Biochemist: A tryptophan sits in a loop at the binding site on our target, the antirepressor protein Cro from Escherichia coli. The binder is a nanobody.

Target sequence: MNDHVKKRVAGKFSQRELAMLMSTKQQSVSRWFNSKFPASRVLHLCQLMQWEVTPHELRPDIYPNPTDGLPCGNKCMSNESLAVNNDIHS

Starting nanobody: QVQLQESGGGLVQAGGSLRLSCTASGRTSSRALSGWFRQAPGKEREFVATVDLRYNVADYADSVKGRFTISRDNAKNTVYLQMNSLKPEDTAVYYCAAIYRNRALGGRMTVYWGQGTQVTVSS

Modelled complex:
Amino acid sequence: MNDHVKKRVAGKFSQRELAMLMSTKQQSVSRWFNSKFPASRVLHLCQLMQWEVTPHELRPDIYPNPTDGLPCGNKCMSNESLAVNNDIHS
Amino acid sequence: QVQLQESGGGLVQAGGSLRLSCTASGRTSSRALSGWFRQAPGKEREFVATVDLRYNVADYADSVKGRFTISRDNAKNTVYLQMNSLKPEDTAVYYCAAIYRNRALGGRMTVYWGQGTQVTVSS
């Protein structure tokens, strides 16, 4: 996982929280951060990150296009265009 | 802050069905995901299903895909897990989880857990 992506993930969850949410041990999460992220877990992490990290950013060898694996195709467009809106209105 | 209450667990024969419910109370704004996890005796808690509240995308563990369905009722602030074709290996305590955004900490997520509900599937 590159340092830019690692910082964004660590800004949202601790490694202990990720281990629990992804059904693994904290040492495995640490290993993922310091090496190639496992292909089978890419979409799960992206969902947890609310698609602020894309499948392309995690594994460009598997998801070669910037919009590959996104739930809304190119409508989501990577990052900032999604605006940090609370979808719950009072 | 946020309290999660599970219900719907119980004893059922293999091949049967159960529907779990999880109702949230307290702070309900900024929720990003809802989900279900389970823990069998002597095992680690494992992911079962989550649903994304922005895109309404559900994700499932491979072991339950095609048998379990996560859904939600926003008016009741409730998330459901419909469990069909139950197997003895589905026996576990099932936990509801809710993931909230914390704007004050630059978008850090906060995870709340319910107390759990027992599901027992007999052969």

How do they meet?

Structural biologist: That tryptophan, target W51, lies against the nanobody's CDR2. CDR1 meets target Q47 and Q50, CDR3 reaches K12, F13 and E17, and the framework covers M20, L21 and H44. Numbering is sequential along each chain, with no antibody scheme. All structures and binding changes here are computed predictions, not observations.

Biochemist: The first mutant is L33→V + R103→E. In CDR1, L33 rests on target Q47, L48 and Q50, while R103 in CDR3 has no steady contact.

Structural biologist: It is a better predicted binder and becomes the best design so far. V33 touches only Q47, and E103 stays free. Elsewhere, binder Y55 gains target C72, V57 gains P71, and R101 forms a salt bridge with E52, though W113 leaves L21. The shorter valine may let the loops settle, but neither mutation can be credited alone.

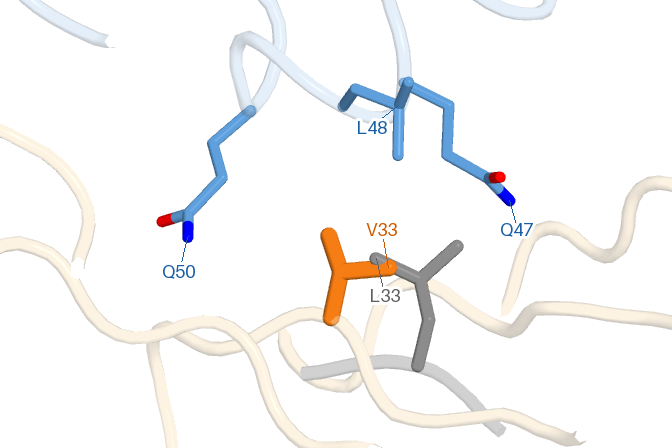
L33→V beside target Q47, L48 and Q50, with the old side chain gray, the new one orange and target residues blue. These views use one predicted model apiece and draw its polar contacts as dashes; the text goes by what most predictions agree on, which may be fewer bonds.

Biochemist: What about D52→S + Y55→H in CDR2? D52 now hydrogen-bonds to target W51, and Y55 lies against W51, P71, C72 and C76.

Structural biologist: That pair gives a predicted loss. S52 hydrogen-bonds to target Q50 and touches W51, while H55 contacts Q50, W51 and P71 but neither cysteine. Binder I99 also loses its backbone hydrogen bond to Q50. The smaller ring may cover this nonpolar patch less well, though the serine could contribute too.

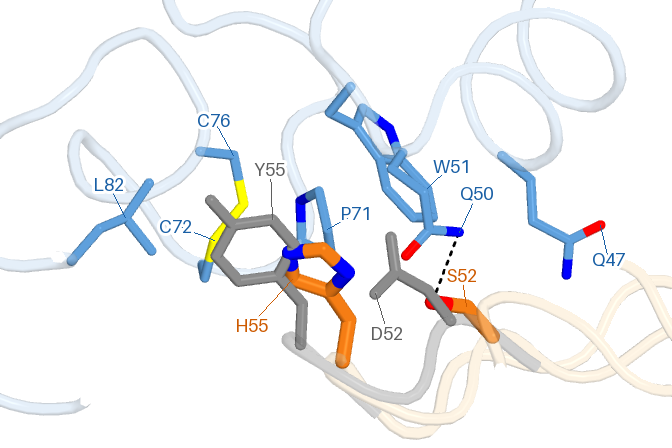
D52→S + Y55→H, with target Q50, W51, P71, C72 and C76.

Biochemist: R31 in CDR1 only grazes target Q50. What does R31→P do?

Structural biologist: The mutant is expected to be a weaker binder. P31 has no steady contact. Binder A32 gains a backbone hydrogen bond to target Q50, but I99 loses its own, V33 leaves Q47, and M109 leaves M49. Proline's restricted backbone may shift the loop and its neighbours.

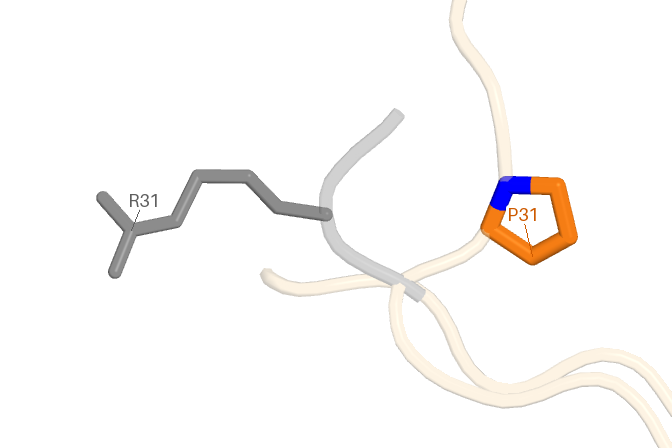
R31→P, with the old binder laid onto the new pose and no target residue near enough to draw.

Biochemist: And T50→S, where the CDR2 threonine hydrogen-bonds to target Q47?

Structural biologist: It is a poorer predicted binder. Serine keeps that bond, so the contacts don't explain the result. Threonine's methyl group might help hold the hydroxyl in position.

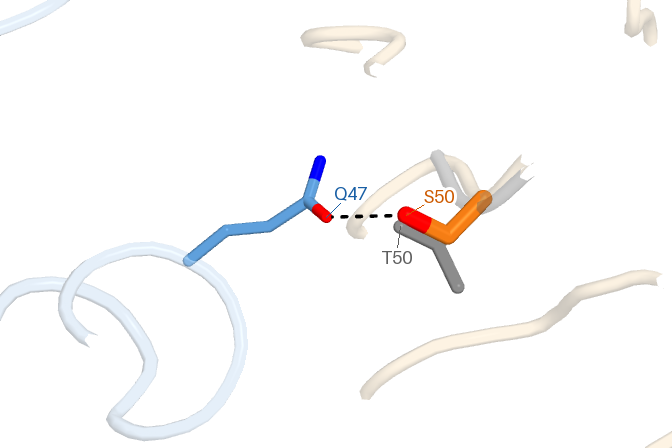
T50→S beside target Q47.

Biochemist: V57 in CDR2 touches target P71 and makes a backbone hydrogen bond to Q47. How does V57→E fare?

Structural biologist: The predicted loss is large, and the complex is too uncertain to read contacts from. A long, negatively charged side chain may fit badly beside P71, especially with the target's acidic D87 nearby.

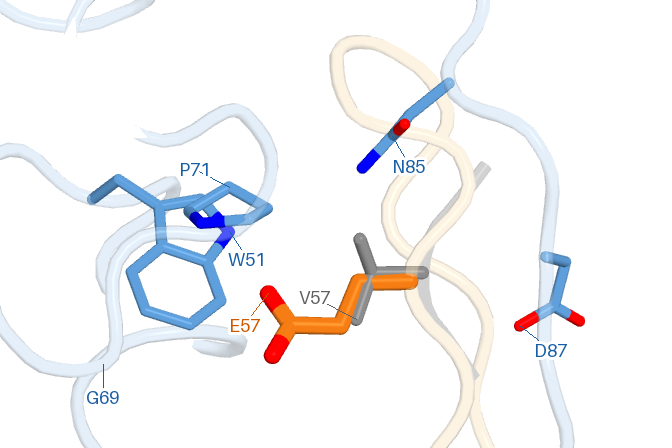
V57→E laid onto the earlier pose, with target W51, P71 and D87.

Biochemist: Take Y55→N alone, replacing the CDR2 ring that lies on target W51, P71, C72 and C76.

Structural biologist: This is expected to be a much weaker binder, with no reliable placement on the target. Tyrosine offers a broad, flat face to those largely nonpolar residues, and a small polar amide probably cannot replace it.

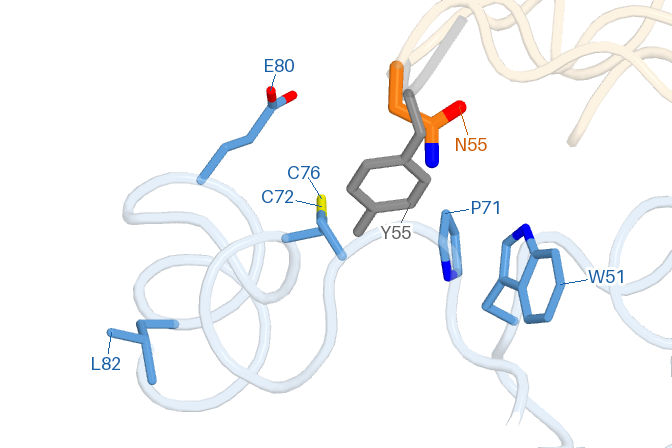
Y55→N, with target W51, P71, C72 and C76.

Biochemist: Then Y55→R + G107→N? The tyrosine covers that same patch, and G107 in CDR3 hydrogen-bonds through its backbone to target K12.

Structural biologist: Together they make a far poorer predicted binder, without a dependable pose. Arginine would put charge on a nonpolar surface, and asparagine may restrict a turn that glycine allows. Either or both could be responsible.

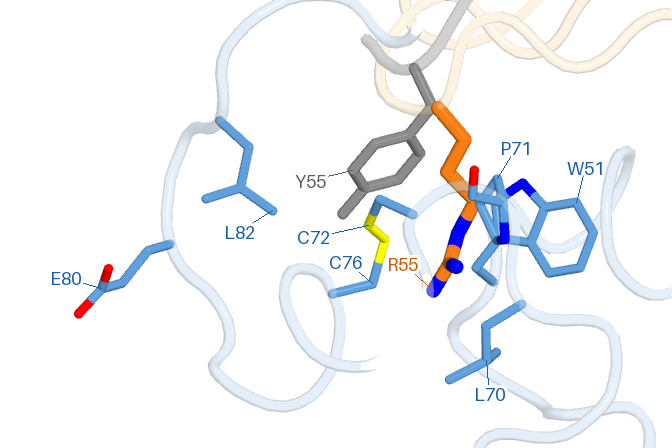
Y55→R laid onto the earlier pose, with target W51, P71, C72 and C76.

Biochemist: R108 in CDR3 forms a salt bridge with target E17, hydrogen-bonds to the A10 backbone and leans on K12. What happens with R108→G?

Structural biologist: A large predicted loss follows, and the binding geometry becomes uncertain. Glycine has no side chain to pair with the acid or reach the backbone, so this end of the interface probably loses an anchor.

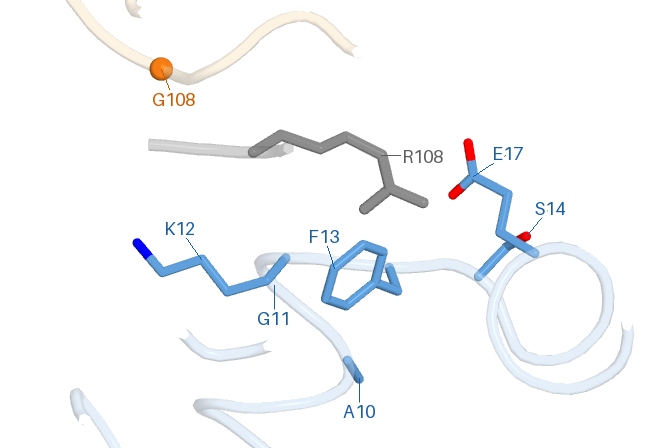
R108→G laid onto the earlier pose, with target A10, K12 and E17.

Biochemist: How about A58→I, at a CDR2 position that just brushes target Q47?

Structural biologist: It is a poorer predicted binder. I58 still hardly meets Q47. Binder E44 gains a salt bridge with target K25 and A32 engages Q50, but the contacts of V33 with Q47, I99 with Q50 and M109 with M49 are lost. The added bulk may shift the nanobody without adding useful packing of its own.

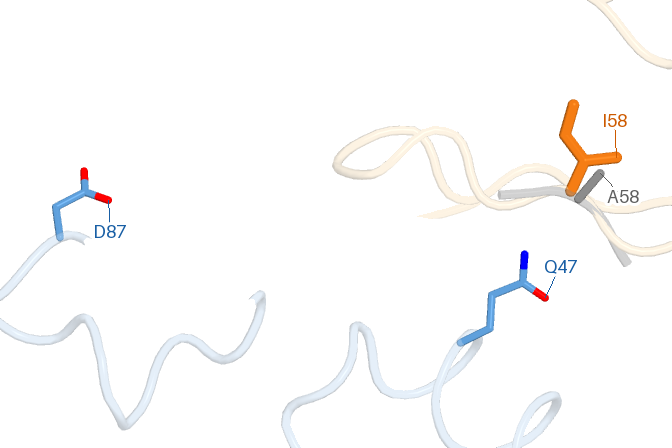
A58→I, with target Q47 and D87.

Biochemist: V111 in CDR3 makes only glancing contact with target L21. What does V111→I do?

Structural biologist: It brings a predicted gain and is carried forward into the best design so far. I111 packs against both L21 and E17. The extra carbon probably closes a gap along that target helix while keeping valine's branched shape.

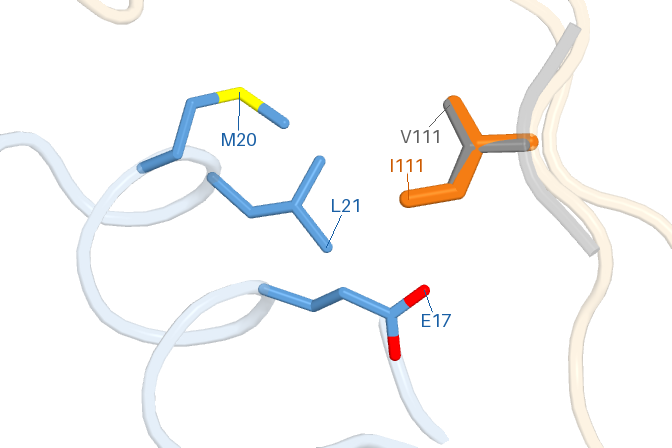
V111→I, with target E17, M20 and L21.

Biochemist: On that background, what about V57→S? The valine still touches target P71, with its backbone bonded to Q47.

Structural biologist: This mutant is expected to be a stronger binder, so it becomes the best design so far. S57 keeps the backbone bond and gives up P71; the contacts alone don't explain the gain. Set beside the glutamate result, it suggests that polarity is acceptable here if the side chain is small and uncharged.

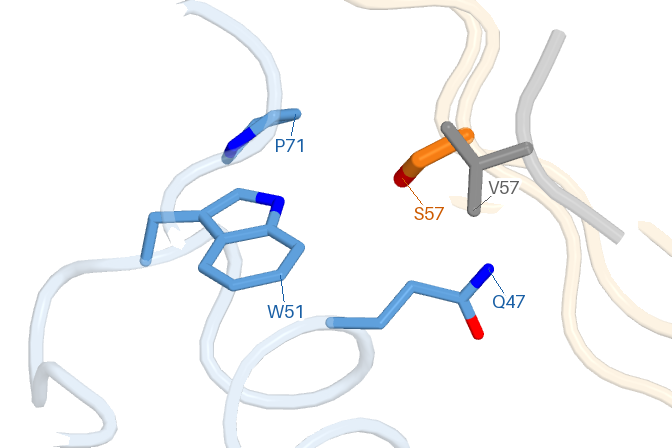
V57→S, with target Q47, W51 and P71.

Biochemist: Consider R108→P. The arginine now rests on target F13 as well as K12, and keeps its bonds to E17 and A10.

Structural biologist: That is a far poorer predicted binder, with no trustworthy pose. Like glycine, proline lacks arginine's charge and side-chain hydrogen-bond donors, and it may also distort CDR3.

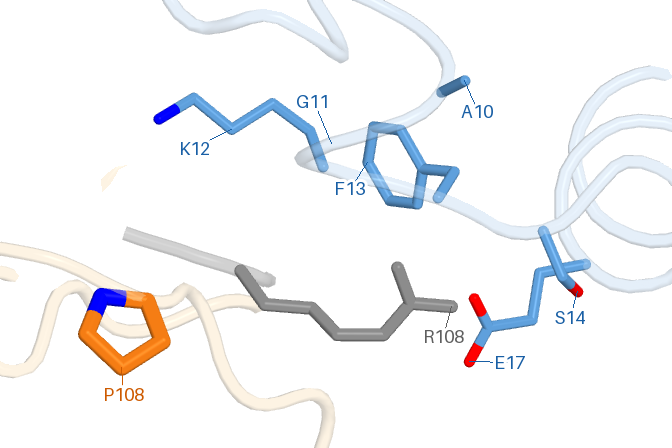
R108→P laid onto the earlier pose, with target A10, K12, F13 and E17.

Biochemist: I99 in CDR3 sits against target F13 and L21, and its backbone hydrogen-bonds to Q50. And with I99→G?

Structural biologist: The mutant is expected to be a much weaker binder, and its position on the target is unclear. Glycine could still make the backbone bond, so the likelier cost is an empty space beside the hydrophobic F13 and L21, perhaps with a looser loop.

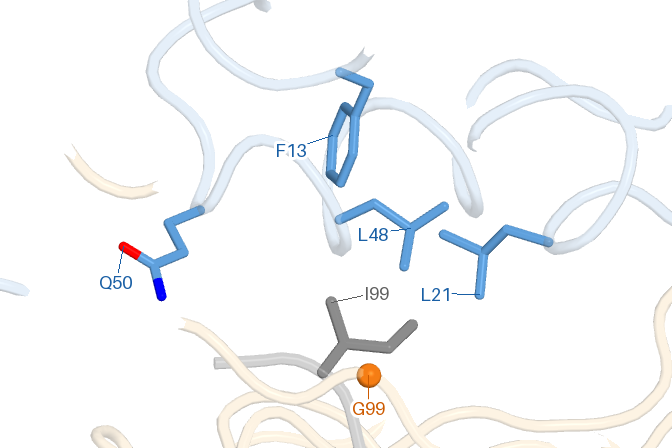
I99→G, with target F13, L21, L48 and Q50.

Biochemist: What about V33→E, where the CDR1 valine currently contacts target Q47 and Q50?

Structural biologist: It gives a large predicted loss, and no arrangement emerges with confidence. Glutamines are polar, but target L48 is also close. Both leucine and valine are accommodated here, so burying a charge is the likely problem.

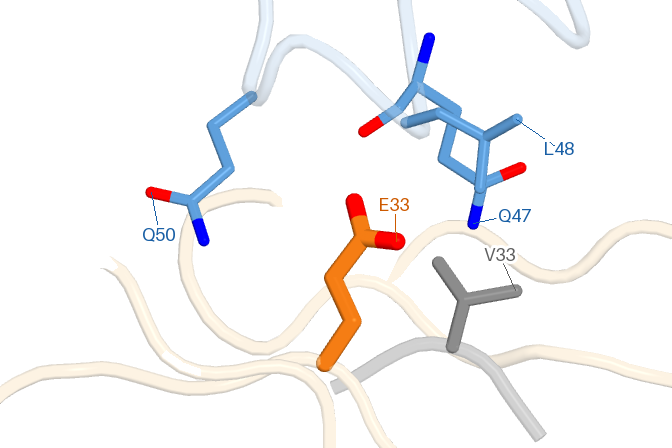
V33→E, with target Q47, L48 and Q50.

Biochemist: Its neighbour A32 scarcely reaches target Q50. How does A32→Y fare?

Structural biologist: It is a far poorer predicted binder. Y32 makes no closer contact with Q50, and binder V33 loses both Q47 and Q50. The bulky ring may push CDR1 away from the target.

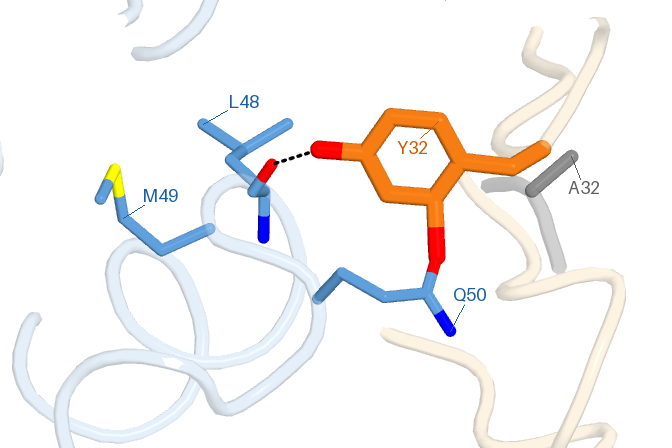
A32→Y, with target L48, M49 and Q50.

Biochemist: And R108→Y, replacing the CDR3 arginine that engages target A10, K12, F13 and E17?

Structural biologist: The predicted loss is large, with the pose left unresolved. Tyrosine supplies bulk and a hydroxyl but cannot form the salt bridge. Taken with glycine and proline, it suggests that this position depends on arginine's charge and reach.

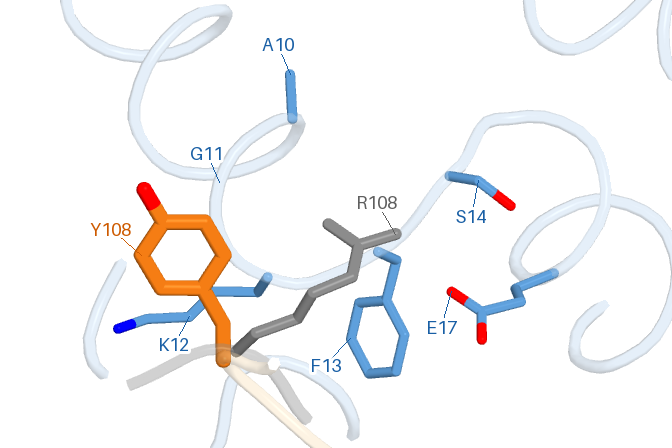
R108→Y laid onto the earlier pose, with target A10, K12, F13 and E17.

Biochemist: Which design is best overall?

Structural biologist: The one carrying L33→V + V57→S + R103→E + V111→I. It is a far better predicted binder than the starting nanobody, and its interface is modelled with confidence.

Final nanobody: QVQLQESGGGLVQAGGSLRLSCTASGRTSSRAVSGWFRQAPGKEREFVATVDLRYNSADYADSVKGRFTISRDNAKNTVYLQMNSLKPEDTAVYYCAAIYRNEALGGRMTIYWGQGTQVTVSS

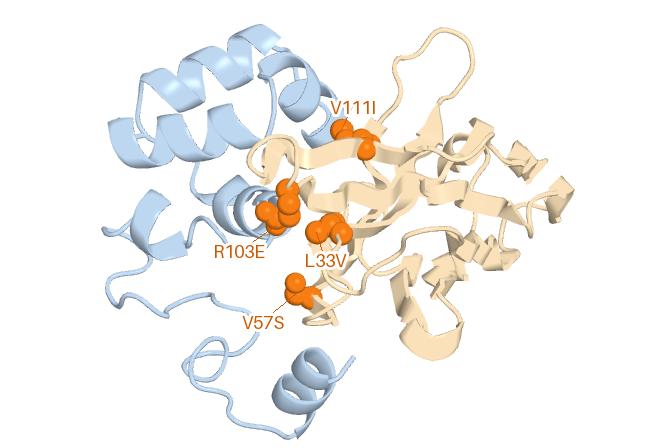
The whole final complex, with the target pale blue, the binder pale orange and side chains that differ from the start as orange spheres.

Biochemist: So what does this target want from a binder?

Structural biologist: The predictions favor an arginine at binder 108 for target E17 and the A10 backbone, and a tyrosine at 55 across target W51, P71, C72 and C76. They favor branched hydrophobic side chains around target L21, with I99 also covering F13 and I111 reaching E17. Near target Q47 and Q50, they prefer compact residues: alanine at binder 32 and 58, threonine at 50, serine at 57, and valine at 33, though that valine appears only alongside E103.

Binder M109 and framework residues F37, F47 and W113 also support the modelled interface, but no mutant tests them. The predictions argue against glutamate at 33 or 57, extra bulk at 32 or 58, proline at 31, and giving up the side chains of Y55, I99 or R108.